Scientist: Which surface of the target does the binder cover?

Colleague: The target is a DnaJ homologue subfamily C member 28 conserved domain-containing protein from an unclassified Chloroflexota. The binder covers a largely greasy face, with the target's W3, I7, F20, M44, L48, W58 and F139 exposed among charged residues such as K10, E51, R66 and R138. The structures are modelled, so every effect on binding here is a computed prediction, not a measurement.

Scientist: These are the sequences, each numbered from its first residue.
Target: MNWDRIIEQKIREAQEEGKFDNLSGKGRPLNLDENPFEDPAWQMANALLKEQGFRPDWLEDDVMLREKLAQARAALARTRDWRTEQFAALGARDDPEARRQREWVASEWDRAVERFRESIAQINAGIANLNLKVPHERFQRMKLAVEDELRKIVE
Starting binder: SEEKKAKKIVLDILLDIAEELIEELLEKPGEPASEEEIEGYALAQMIYDIAEKYLKKGIGNEEKIKKLKKLFEEFENQ

In silico complex, binder last:
Amino acid sequence: MNWDRIIEQKIREAQEEGKFDNLSGKGRPLNLDENPFEDPAWQMANALLKEQGFRPDWLEDDVMLREKLAQARAALARTRDWRTEQFAALGARDDPEARRQREWVASEWDRAVERFRESIAQINAGIANLNLKVPHERFQRMKLAVEDELRKIVE
Amino acid sequence: SEEKKAKKIVLDILLDIAEELIEELLEKPGEPASEEEIEGYALAQMIYDIAEKYLKKGIGNEEKIKKLKKLFEEFENQ
């Protein structure tokens, strides 16, 4: 959700409806070509929200878990792409040197998969902790199925 | 003052946004909330807290704040 755009749109609508017209010297409406984030009304809304601290601790934890998952997925995807390039470079070669390179690439892939499994396990522990903090059960996250996560990246 | 009048208008707009966010949650009882709905709840709570703070200073719309409070209570009791 883009809260800045939602708030800006509602402020713009209120300005067009004349809700700010009773303020001395402030009769010019915001037009569509101006930068709405320089509008004093929007800046006031933003300042008010910053006074409260925008995110509670449980939401910060939730955002961090999302970032860790994206990072783990990206890291494994990079190794997947590297592995594909390595096998393509070897082609149909079957000499002893090519066989050793395939074994090395496969070993590196196995290690990347293990690091990914460890990351998913850490994220799942974080989900369990998050679920104790959220203000409502509808905000709880299901634990990730690591085999499903692997399938999404490999296939 | 001019600033107080502008602040009251902005707070009213924020309260309207908060009501819409909680009403969307209330439409889907028992369903896991999406990431967007979770963030919307957090924004609505922040709006409520700042609006209540300014109401104690004599700036704000008590009726809208009470309505938003009832919406939060309804959601919490689902």

Colleague: The binder's first helix lies along the target's F20, M44 and L48, its second runs from R66 past W58 to E51, and F75 in its third meets H136 and F139. An edit is kept only if it is predicted to beat the working design.

Scientist: The first step is L43I. L43, on helix 2, touches the target's W3 and L49. Should L43I be considered a gain-of-binding variant?

Colleague: No, it is predicted to lose binding. I43 still meets W3 but no longer L49. The two side chains are equally greasy, so the branched shape probably fits this spot less well.

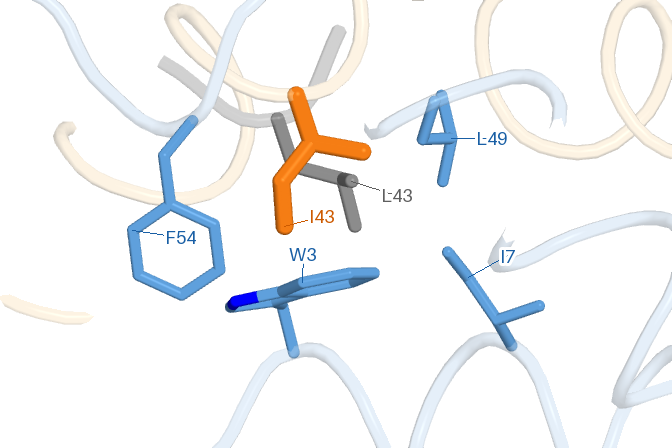
Close-up of L43I, old side chain gray and new one orange, with the target's W3, I7, L49 and F54 in blue. These views use one predicted model apiece and draw its polar contacts as dashes; a bond that most other predictions lack is treated as absent in the text.

Scientist: Next is E2F+K7D+V10I+L43F, all on the starting design. E2 hydrogen-bonds to the backbone of the target's S24, K7 lies on M44 and L48, V10 on F20, M44 and A45, and L43 on W3 and L49. Rate the set: helps, hurts or neutral?

Colleague: It hurts, by a large predicted margin. F2 reaches L23 and M44, I10 gains A41 and L48, and F43 adds I7, but D7 is left only near L48. A short acid offers little to that greasy patch, which may be part of the cost. The four edits can't be separated.

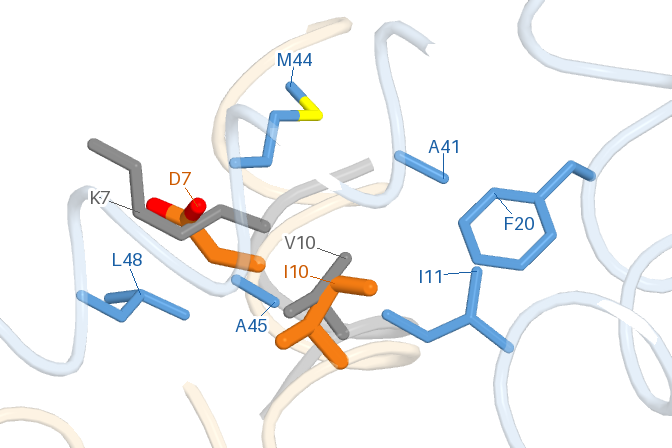
Close-up of V10I and K7D, with the target's I11, F20, A41, M44, A45 and L48.

Scientist: K5F comes alone. K5 rests on the target's L23. Characterise its effect on binding.

Colleague: Unfavourable: binding is predicted to suffer. F5 covers N22 as well as L23, yet E2 loses its hydrogen bond to S24 and K7 loses L48. The bulky ring probably disturbs its neighbours more than it adds.

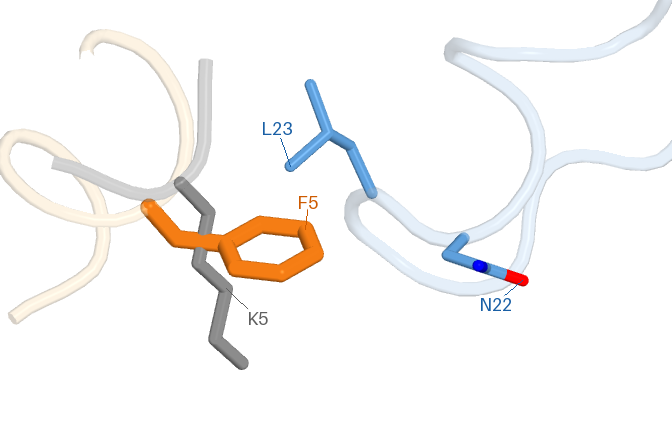
Close-up of K5F beside the target's N22 and L23.

Scientist: Then K5R+A33H+I47R+F75L. K5 touches L23, and I47 sits close to L49. A33 shares a backbone hydrogen bond with R138 and rests on F139, while F75 covers H136, R138 and F139. Is this version a better binder than the working design?

Colleague: No, it's predicted to be a much poorer one. The model finds no reliable placement for it, so there are no new contacts to read. Losing F75's aromatic ring may matter, but nothing here isolates it.

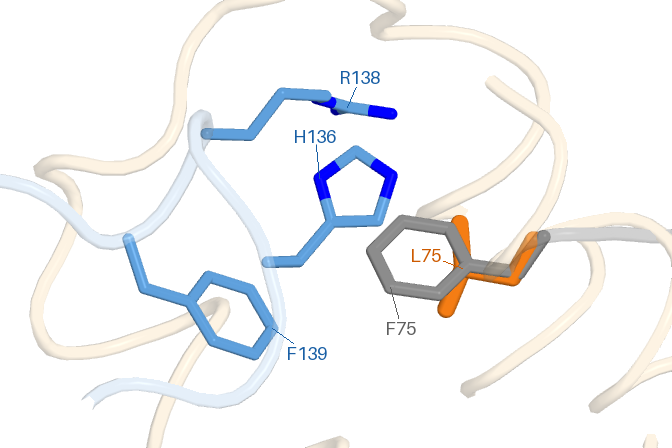
Close-up of F75L, the variant laid onto the earlier design's pose, with the target's H136, R138 and F139.

Scientist: And I9F+P29L+L43M+Q78E? I9 touches K19 and F20, P29 sits near R138, L43 meets W3 and L49, and Q78 hydrogen-bonds to R138. Does the set reduce affinity for the target?

Colleague: Yes, the predicted reduction is large. F9 adds A14, but M43 loses L49 and E78 loses R138. E2 and K7 also give up contacts nearby. Several losses coincide, so no single edit can be blamed.

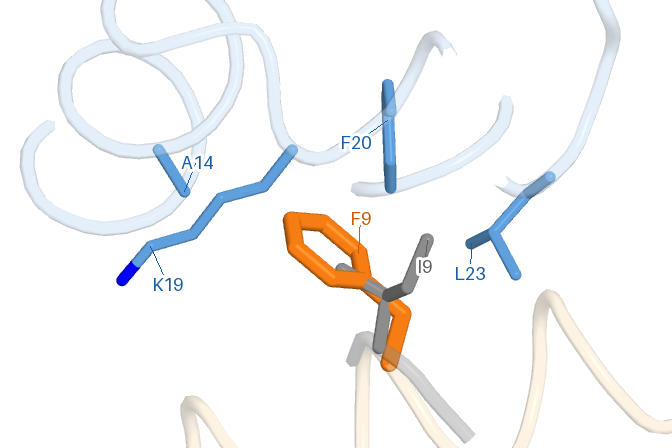
Close-up of I9F, with the target's A14, K19, F20 and L23.

Scientist: The next step is A6M+E35D+M46V+D49K. A6 touches M44, E35 pairs with R66 and R141, and both M46 and D49 lie on Q52. Could it cost the binder some of its grip?

Colleague: No, the grip is predicted to tighten, so all four edits are kept. M6 now covers L23, P40 and M44, D35 keeps both salt bridges, and V46 and K49 stay on Q52. The longer greasy side chain at position 6 probably helps, though the edits came together.

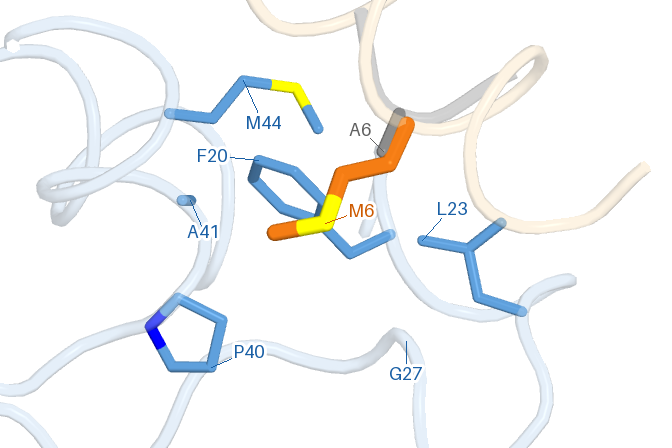
Close-up of A6M, with the target's F20, L23, G27, P40, A41 and M44.

Scientist: On that new working design, Q45E. Q45 has no steady contact with the target. Is this a gain-of-binding variant?

Colleague: No, binding is predicted to be neutral. E45 has no steady contact either, so the added charge probably has nothing to act on.

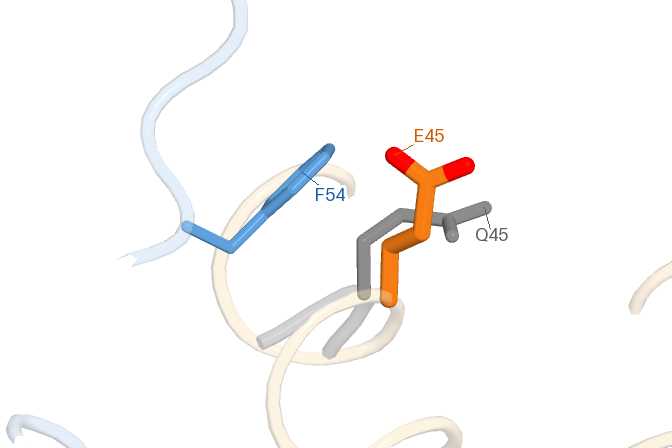
Close-up of Q45E, with the target's F54.

Scientist: E76H, on helix 3, where E76 sits loosely near H136. Helps, hurts or neutral?

Colleague: Neutral, by prediction. H76 is only loosely near P135 and H136, and Y41 picks up P135. The position seems too marginal for its charge to count.

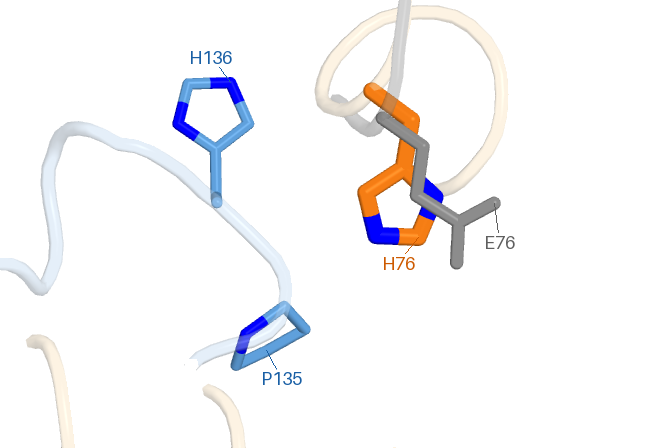
Close-up of E76H, with the target's P135 and H136.

Scientist: I9V+L25M+D35E+E39N. I9 touches K19 and F20, and L25 rests on R138 and F139, with its backbone bonded to R138. D35 bridges R66 and R141, and E39 bridges R66. What is the effect on binding?

Colleague: Unfavourable: the modelled binding weakens. V9 keeps only F20, and M25 keeps F139 and the backbone bond. E35 holds its salt bridge to R141 but not the one to R66, where N39 offers just a hydrogen bond. Less negative charge facing R66 is a likely part of the loss, though the edits aren't separated.

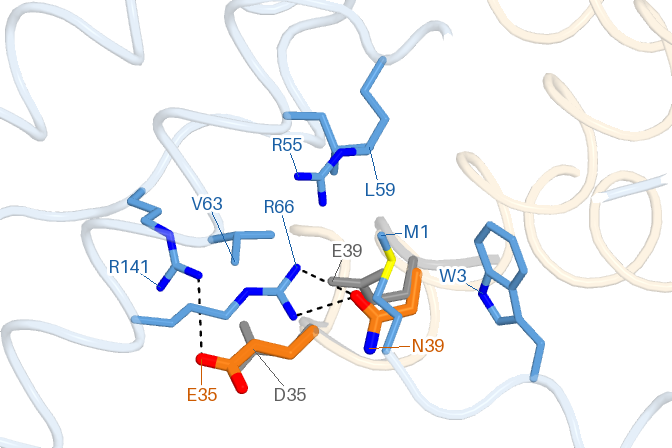
Close-up of E39N and D35E, with the target's M1, W3, R55, L59, V63, R66 and R141.

Scientist: E2Q+L21V+Y41L+E76N. E2 sits near N22, L23 and S24, L21 touches M1, Y41 lies on W58 and F139, and E76 is near H136. Is it a better binder than the working design?

Colleague: No, a poorer one is expected. Q2 rests on L23, V21 moves to W3 and N76 stays marginal, but L41 keeps only F139. Q78 also loses its bond to R138. Trading Y41's aromatic ring for a smaller side chain may contribute by giving up W58, but this set can't prove it.

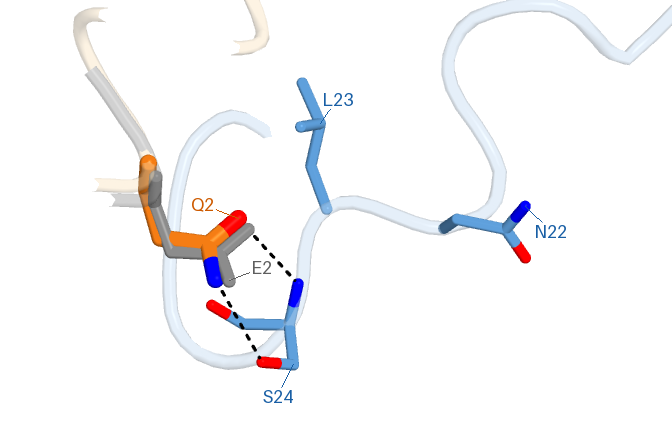
Close-up of E2Q, with the target's N22, L23 and S24.

Scientist: A33G+E37W+L43K+F75S. A33 and F75 have the contacts they had at the start, E37 is near R138, and L43 meets W3 and L49. Does this reduce affinity?

Colleague: Yes, a reduction is predicted. W37 gains F139, but K43 loses L49, G33 loses its bond to R138, and S75 is left merely near R138. A small polar side chain can't replace F75's greasy cover, a probable cause among several.

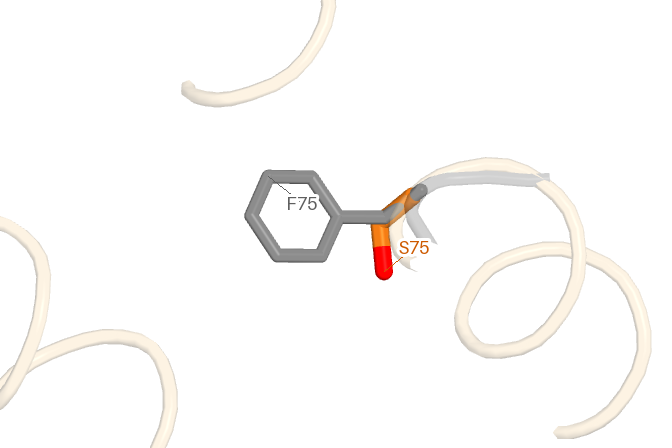
Close-up of F75S, the old binder laid onto the new pose, with no target residue close enough to be drawn.

Scientist: A42G, alone. A42, on helix 2, now touches the target's L59. Could it cost the binder some grip?

Colleague: No, the predicted grip tightens, and G42 is kept. G42 itself is only close to P56, W58 and L59. Around it, Q45 gains a hydrogen bond to W58 and Y41 gains P135, while L43 gives up W3. Removing even a small side chain probably lets the neighbours sit better.

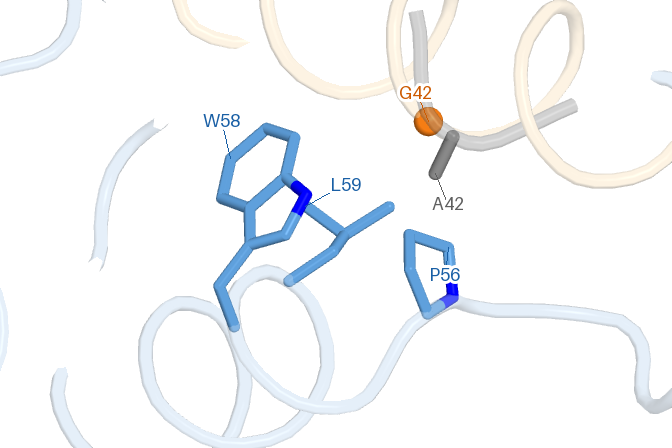
Close-up of A42G, with the target's P56, W58 and L59.

Scientist: With G42 in place, I38L. I38 covers W58 and F139. Does it gain binding?

Colleague: No, binding is predicted to stay neutral. L38 covers the same two residues. L43 regains W3, while Y41 and Q45 lose their packing against W58. The two side chains are similar in size and greasiness, which probably explains the tie.

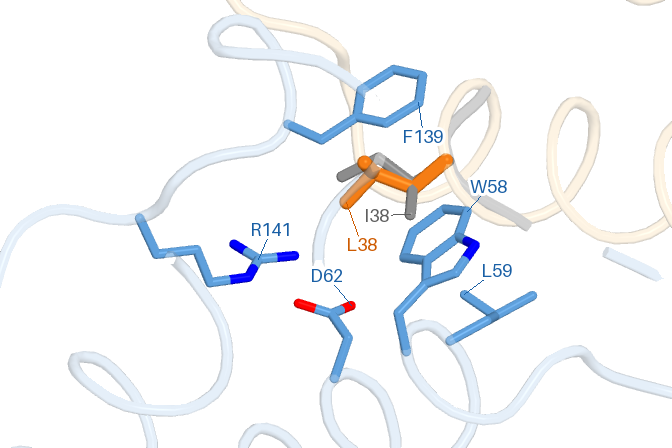
Close-up of I38L, with the target's W58, L59, D62, F139 and R141.

Scientist: V46A. V46 touches Q52, G53 and R55. How does it rate?

Colleague: It hurts, by prediction. A46 touches only F54, and Q45 loses W58. The smaller side chain probably leaves this stretch of the target undercovered.

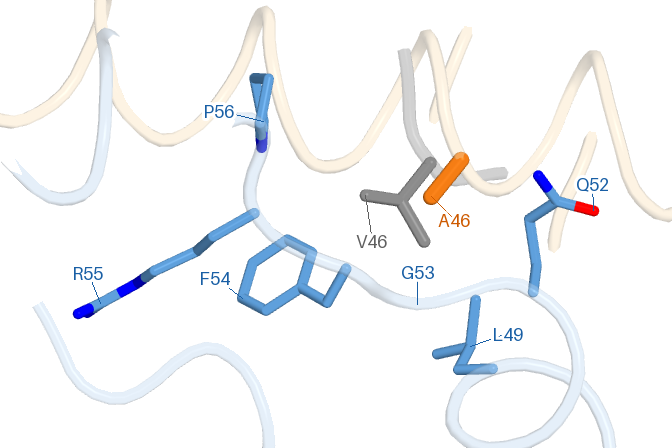
Close-up of V46A, with the target's L49, Q52, G53, F54, R55 and P56.

Scientist: E3L, on helix 1, where E3 only approaches M44. What does it do to binding?

Colleague: Neutral: predicted binding is unaltered. L3 does rest on M44, and L43 regains W3. The contacts don't explain why that brings no gain.

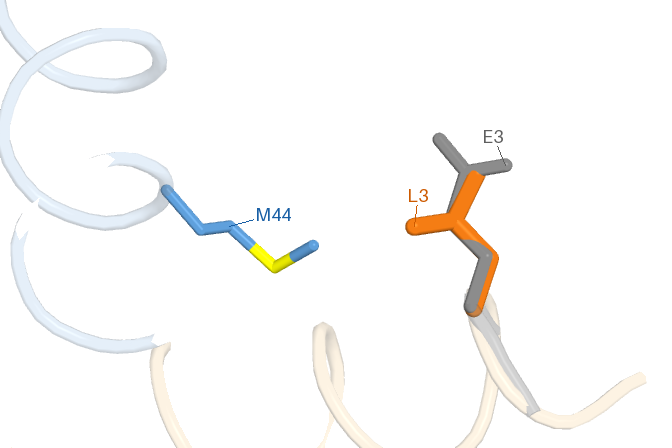
Close-up of E3L, with the target's M44.

Scientist: Q45E again, but now Q45 holds W58 through a hydrogen bond and packing. Is the edited version the better binder?

Colleague: No, they're predicted to be on par. E45 keeps the hydrogen bond to W58 and rests on P56 instead, as does V46. Both side chains are polar and close in size, so either probably serves.

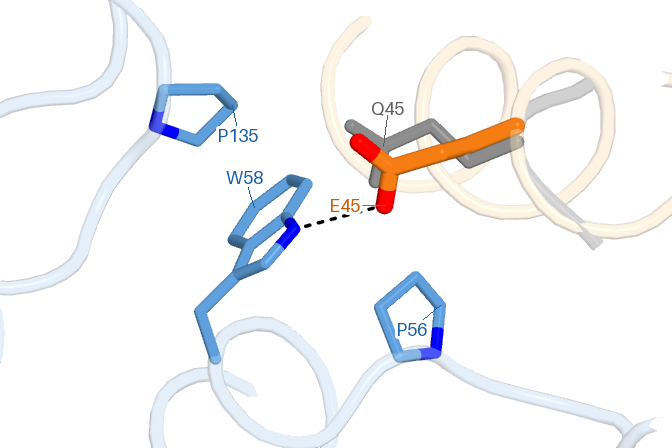
Close-up of Q45E in the A42G background, with the target's P56, W58 and P135.

Scientist: L21K. L21 is only loosely near M1. Does it reduce affinity?

Colleague: No, the prediction leaves affinity as it is. K21 lies on I6, and E39's backbone bonds to W3. L43 and V46 also reach W3, but V46 leaves G53 and R55. Gains and losses probably cancel.

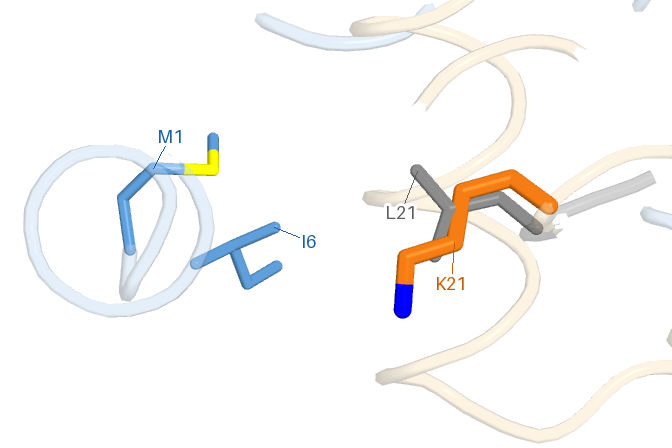
Close-up of L21K, with the target's M1 and I6.

Scientist: E3D, with E3 still just near M44. Could this one loosen the grip?

Colleague: No, the grip is predicted to stay as before. D3 is no closer to M44, though Y41 loses W58. The charge is unchanged, and the residue probably sits too far out to matter.

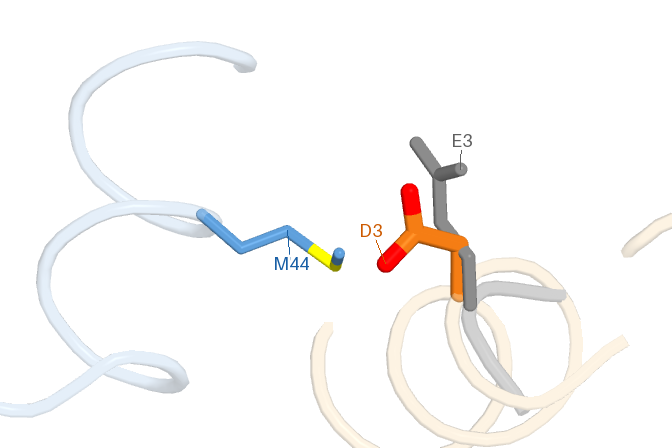
Close-up of E3D, with the target's M44.

Scientist: So which design ends up best overall?

Colleague: The one carrying A6M+E35D+A42G+M46V+D49K, which is predicted to bind better than the start.
Final binder: SEEKKMKKIVLDILLDIAEELIEELLEKPGEPASDEEIEGYGLAQVIYKIAEKYLKKGIGNEEKIKKLKKLFEEFENQ

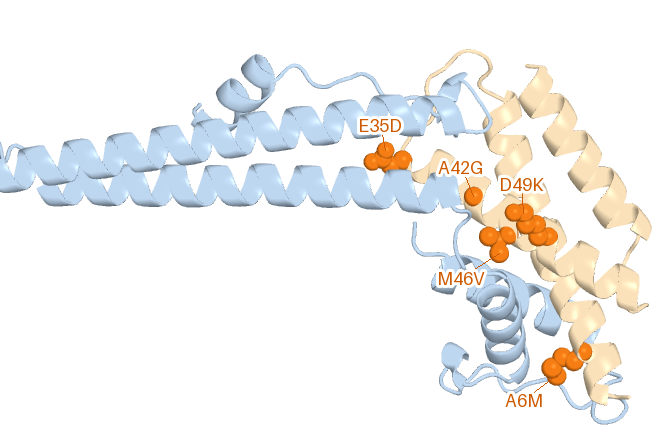
The whole final complex, target pale blue and binder pale orange, with side chains that differ from the start as orange spheres.

Scientist: What does this target want from a binder?

Colleague: The predictions favor greasy side chains along helix 1, with methionine at 6 over L23, P40 and M44, though that edit arrived with three others. Keep leucine at 43, since isoleucine alone lowers the prediction and every set replacing L43 does too. Keep valine rather than alanine at 46, glycine at 42, and lysine rather than phenylalanine at 5.

Scientist: And the rest?

Colleague: Keep isoleucine or leucine at 38, over W58 and F139. Aromatic Y41 and F75 look worth keeping, as do acids at 35 and 39 facing R66, but those were only tested in mixed sets. Positions 3, 45 and 76 tolerate the single changes tried, and 21 accepts lysine. Avoid shrinking side chains that cover greasy surface, and avoid adding bulk where it unsettles neighbours.